The site on this bacterial HicB family protein posed an awkward chemical problem: its few hydrophobic side chains lay scattered among aspartates and glutamates, which are costly to pull out of water. Everything said here about structure and binding comes from computed predictions, with nothing measured.

Target sequence: MMKYKGYVGVAQYDSEAEILHGEVMNIKDVVTFQATSVEELRIAFQESVDDYLDFCAERGEEPSKPYSGQLTLRISPENHQLITIAAYKAGKSLNQWIAEHIQQDAEKEVGTLI

Starting minibinder, 78 residues: SGGGERAAKLARLAIRVKIFILWARAYMKRHRHDARELKILYPRIEVFKFQARALGSSELLAQLEELERALDVLYYAN

Folding the sequences together gives this model.
């Protein structure tokens, strides 16, 4: 797993083409890269991200941003108190309690991703 | 100094385009009946064509256009 400018890249060997094929993960746009060696793979990843950003800038388009895992949440004061008490009773921080419950509900709605 | 930098960028682009075309042709062969998968290649070809134009390489542009024509045949056959 490779990281560059907040983007994450993964690669697989494509046996038919006999090359390494990589994809930039955690974004909606399709950004790929290819290399013939492990040494070139990291360079190809960085180049593909820079090329994507340059292309977006030339077209005046906002590039797809990687998911940071950070978001802002607004809830009622009553619910804020309620989940604070729930987290305390569970022996967890508020952030930990929220993160776990969001994950559980999202997995339930989406199912197990394959 | 400037000419050397352009030549180095062009040589590097040529390598990247060659490797991309090799992968893309295998991908097209594998997905020849799946228009959704074939469609993914068009944005990548456009990025490379933009770079080839910026560096003034009619040779690389011709190679990418040849790939695009082969892609068109498969894509519009579905």

Each step was compared with the incumbent, the best design up to that point.

### Step 1: Trp23Arg

With Trp23Arg in the binder's first helix, predicted affinity slipped. The tryptophan had rested against target Asp14, Ile19, His21 and Gln34, hydrogen bonding to His21. The arginine variant could not be placed reliably, suggesting that charge was no substitute for the broad ring.

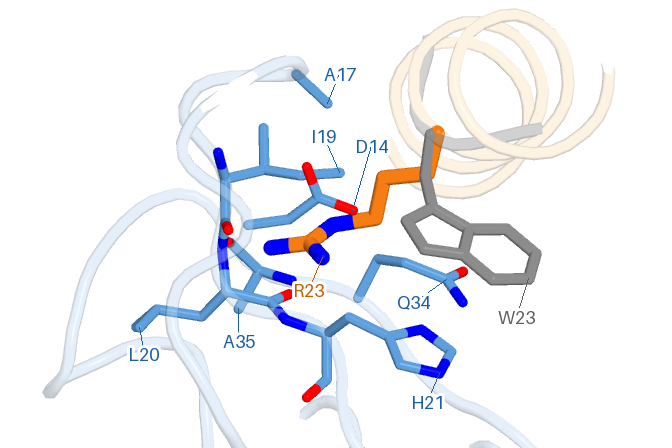
Trp23Arg overlaid on the earlier pose near target Asp14, Ile19, His21 and Gln34, with the old side chain gray, the new orange and target residues blue. Here and below, any dashes link polar atoms that lie close in one sampled model; only those that persist from model to model count as bonds in the text.

### Step 2: Ile19Asp/Ile40Arg

After Ile19Asp/Ile40Arg, modelled affinity was far higher, and this became the incumbent. In the first helix, Asp19 kept contact with target Ile19 and Gln34 but gave up Ala35 and Thr36. In the second, Ile40 had only grazed target Val30, whereas Arg40 lay against it and formed a salt bridge with Glu23.

Elsewhere, binder Arg16 gained a hydrogen bond to target Ser48, while binder Gln51 lost one to Asp51. The new salt bridge was a plausible contributor, but neither replacement was tested alone.

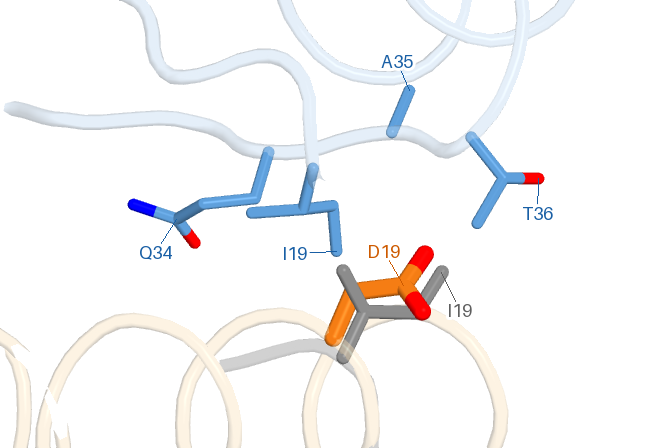
Ile19Asp beside target Ile19, Gln34, Ala35 and Thr36.

### Step 3: Arg12Tyr

Following Arg12Tyr, predicted binding was greatly reduced. From the first helix, arginine had bridged target Glu40 and Glu47, while tyrosine merely brushed Ile43. Losing a positive partner for two carboxylates probably explained the cost.

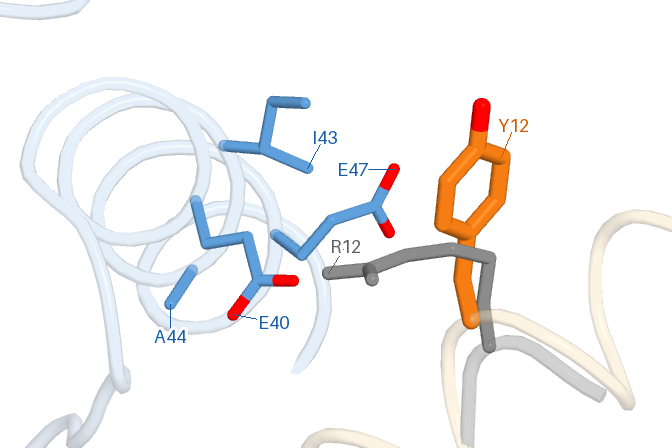
Arg12Tyr beside target Glu40, Ile43 and Glu47.

### Step 4: Ala54Lys

Given Ala54Lys, computed binding rose, and the replacement was kept. The second-helix alanine had made no lasting contact, but lysine reached target Asp54, which also gained a hydrogen bond from binder Gln51. The longer, positive side chain apparently extended the interface.

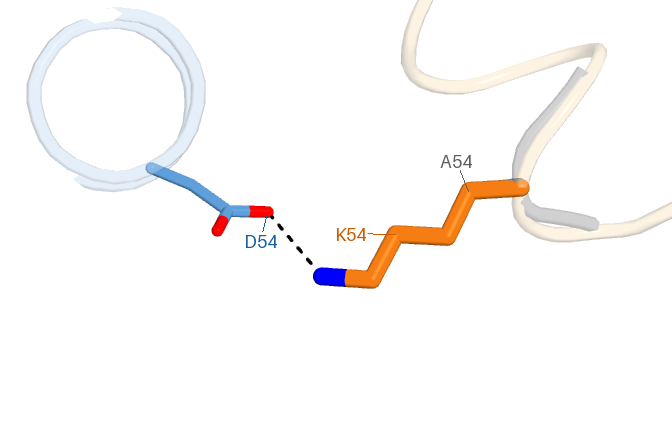
Ala54Lys beside target Asp54.

### Step 5: Leu22Lys

When Leu22Lys went into the first helix, predicted affinity held. Packing against target Ile19 gave way to a hydrogen bond with the backbone of Glu18, seemingly an even trade. The incumbent kept leucine.

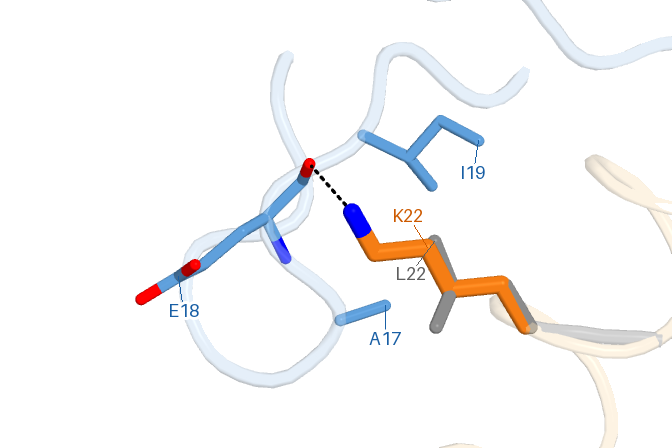
Leu22Lys beside target Ala17, Glu18 and Ile19.

### Step 6: Leu22Glu/Arg30Lys

Leu22Glu/Arg30Lys was predicted to be a setback. Glu22 only skimmed target Ala17 and Ile19, and Lys30 failed to keep arginine's salt bridges to target Asp14 and Glu16, despite having the same charge. Binder Arg40 also lost its contacts. Either replacement could have been responsible.

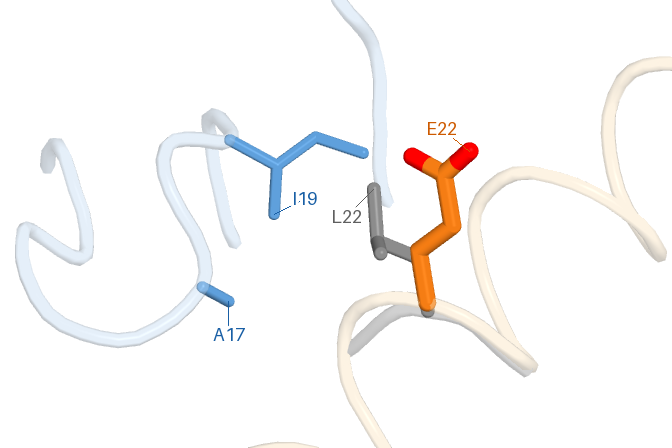
Leu22Glu beside target Ala17 and Ile19.

### Step 7: Arg40Tyr

With Arg40Tyr, modelled affinity slipped. Tyrosine preserved the contact with target Val30 but could not form the salt bridge to Glu23, suggesting that the charge pair added something beyond packing.

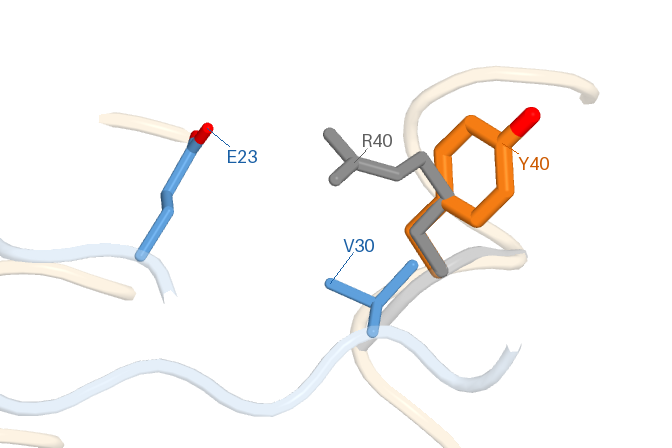
Arg40Tyr beside target Glu23 and Val30.

### Step 8: Gln51His

After Gln51His in the second helix, predicted affinity was about the same, and glutamine stayed. Both residues leaned on target Asp51, but histidine hydrogen bonded to its backbone instead of to Asp54. Binder Lys54 lost its salt bridge, so that bridge was perhaps dispensable in this arrangement.

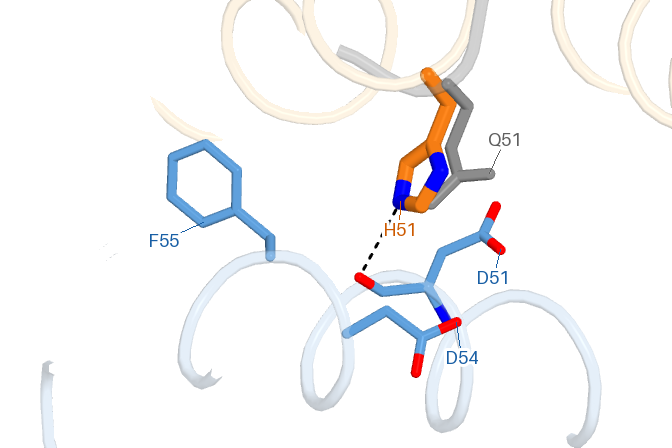
Gln51His beside target Asp51, Asp54 and Phe55.

### Step 9: Trp23Gln/Lys54Asn

Following Trp23Gln/Lys54Asn, computed binding was sharply reduced, and no dependable bound structure emerged. The pair removed both the ring that hydrogen bonded to target Asp14 and His21 and the charge facing target Asp54. Their shares of the loss could not be separated.

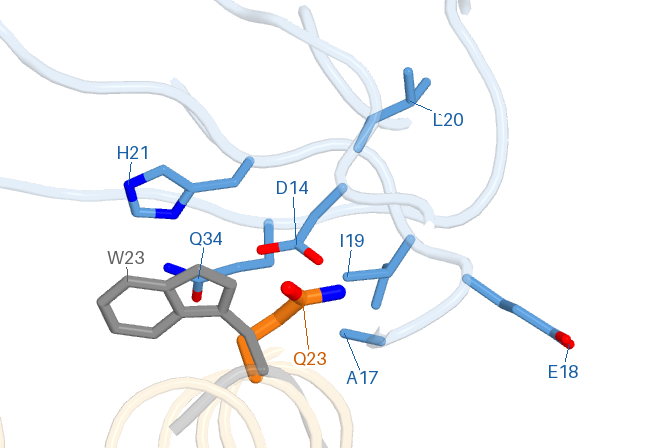
Trp23Gln overlaid on the earlier pose near target Asp14, Ile19, His21 and Gln34.

### Step 10: Leu13Gln

Given Leu13Gln, predicted binding dropped steeply. This first-helix leucine had no regular partner on the target, and glutamine added a hydrogen bond to target Asp51. Other contacts appeared too, but binder Arg12 lost target Glu40, Arg16 lost Ser48, and Asp19 lost Gqn34. Leucine may have supported the binder's own packing and so positioned its neighbours.

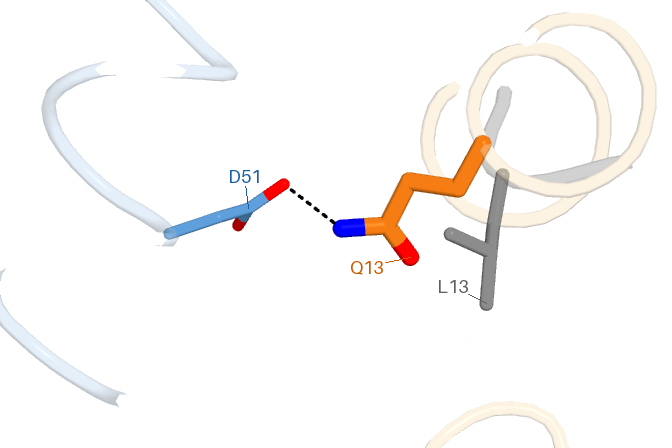
Leu13Gln beside target Asp51.

### Step 11: Arg44Pro

When Arg44Pro went into the second helix, modelled affinity rose, giving a new incumbent. Arginine had touched target Val30 and Val31, and proline kept only Val30. Binder Pro43 and Glu46 now met target Val30 and Phe55 respectively, while binder Leu22 left Ile19. Proline often disrupts helices, but here the replacement may have let the helix settle differently against the hydrophobic patch.

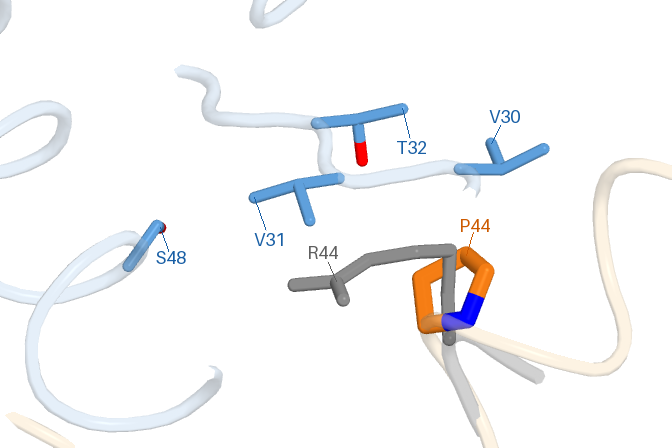
Arg44Pro beside target Val30, Val31, Thr32 and Ser48.

### Step 12: Pro44Tyr

Pro44Tyr was likely a wash, and proline stayed. Tyrosine exchanged target Val30 for Val31 and Ser48, hydrogen bonding to the latter's backbone, while binder Arg40 lost Val30. Since such different residues fared alike, the previous gain may have owed more to removing arginine than to proline's shape.

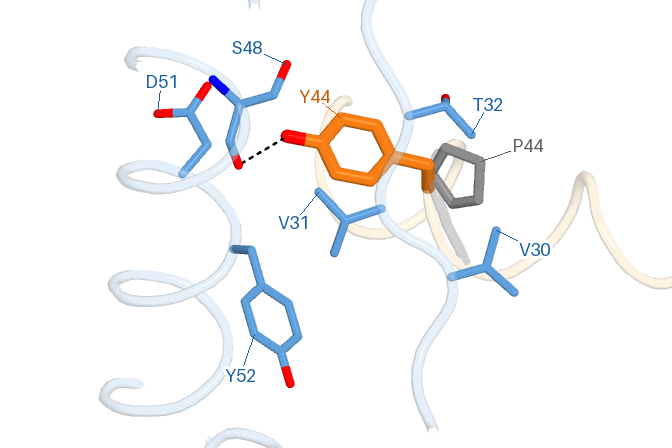
Pro44Tyr beside target Val30, Val31 and Ser48.

### Step 13: Phe20Met

With Phe20Met in the first helix, predicted affinity was preserved. Methionine took over the contact with target Gln34, which apparently needed no aromatic ring. Binder Trp23 lost its hydrogen bond to target Asp14 and its contact with Ile19 at no evident cost. Phenylalanine was retained.

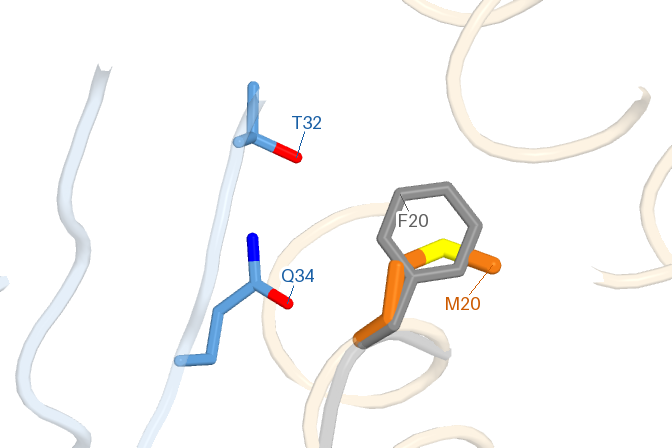
Phe20Met beside target Thr32 and Gln34.

### Step 14: Trp23His

After Trp23His, computed affinity was lower. Histidine still hydrogen bonded to target His21 and lay against it and Gln34, but no longer reached Asp14 or Ile19. The smaller ring probably covered too little of this strand surface.

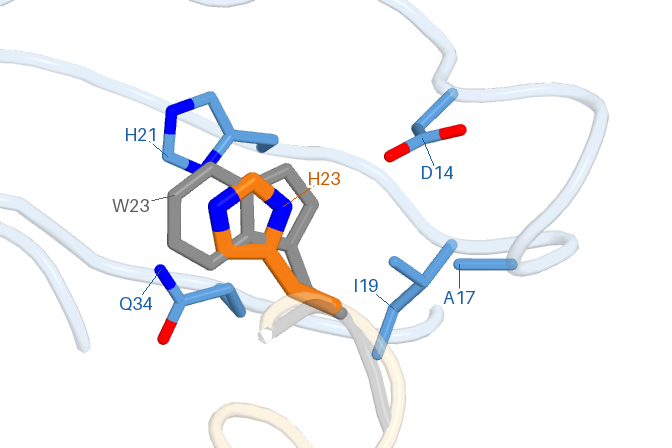
Trp23His beside target Asp14, Ile19, His21 and Gln34.

### Step 15: Arg40Trp/Pro43Tyr

Following Arg40Trp/Pro43Tyr, predicted binding was essentially unaltered, and neither replacement was kept. Trp40 swapped the salt bridge for packing against target Glu23, Val30 and Thr32. Tyr43 added target Asp29, Tyr52 and Phe55 to proline's Val30 contact. The wider coverage may have offset the lost charge pair.

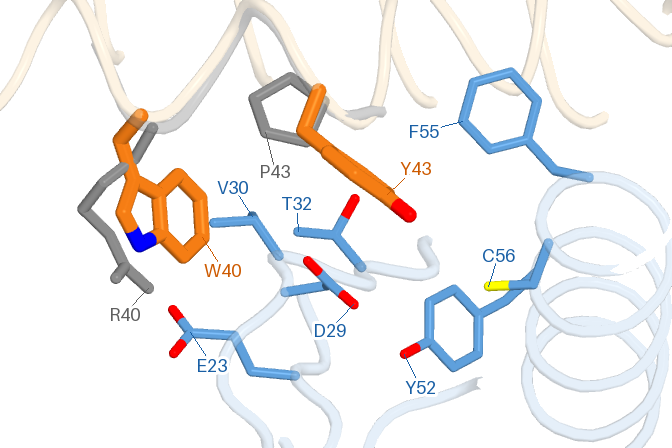
Arg40Trp/Pro43Tyr beside target Glu23, Asp29, Val30, Thr32, Tyr52 and Phe55.

### Step 16: Phe50Gln

Given Phe50Gln in the second helix, modelled binding stayed level, and the incumbent stood. Glutamine kept contact with target Phe55 and Glu58, though not Asp54, so an aromatic partner for Phe55 seemed unnecessary here.

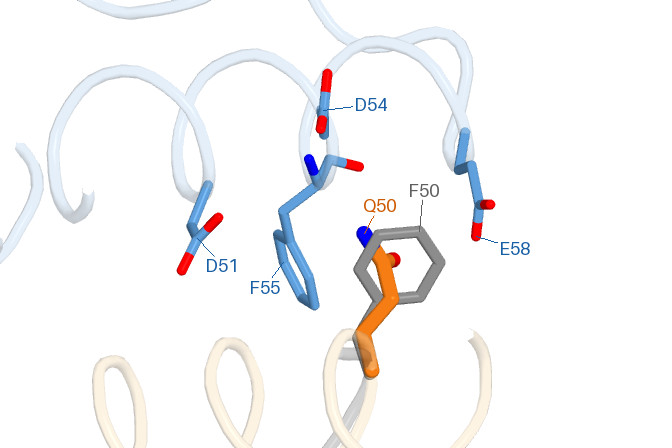
Phe50Gln beside target Asp54, Phe55 and Glu58.

### Step 17: Pro43Leu

When Pro43Leu went in, predicted affinity held. Leucine met target Asp29 and Phe55 in place of Val30, apparently trading one modest patch for another. Proline stayed.

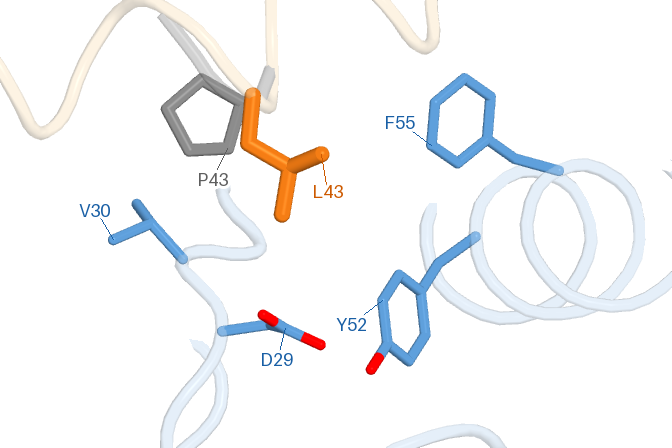
Pro43Leu beside target Asp29, Val30 and Phe55.

### The resulting design

The best design was the incumbent from step 11, carrying Ile19Asp/Ile40Arg/Arg44Pro/Ala54Lys. It was predicted to bind far better than the start, with a confidently modelled interface.

Final sequence: SGGGERAAKLARLAIRVKDFILWARAYMKRHRHDARELKRLYPPIEVFKFQARKLGSSELLAQLEELERALDVLYYAN

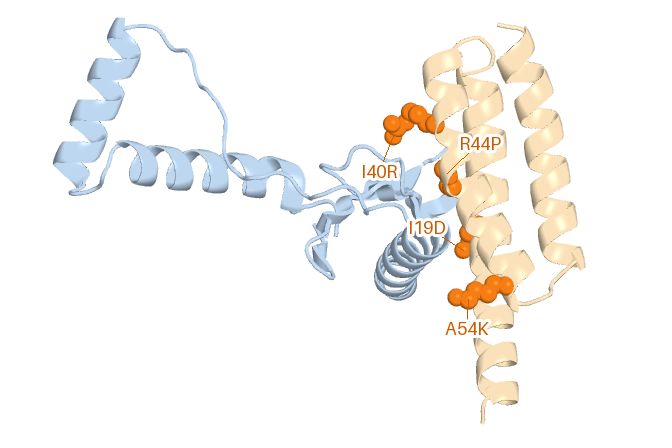
The final complex, with the target pale blue, the binder pale orange and side chains differing from the start as orange spheres.

The predictions favored positive side chains placed against particular target carboxylates: binder Arg12 against Glu40 and Glu47, Arg40 against Glu23, and Lys54 against Asp54. Binder Arg16 also bridged target Glu47 and Asp51, and Arg30 bridged Asp14 and Glu16, though neither was tested alone. Positive charge did not help everywhere, since lysine added nothing at binder position 22 and uncharged residues were preferred at 44.

They also favored a large ring, tryptophan, at binder position 23 over the target's strands, and leucine at 13 despite its lack of steady target contact. Binder positions 20, 43, 50 and 51 tolerated the alternatives tried. The changes to avoid were swapping Trp23 for a smaller or charged residue, making Leu13 polar, and removing the salt bridges of Arg12 or Arg40 without compensating contacts.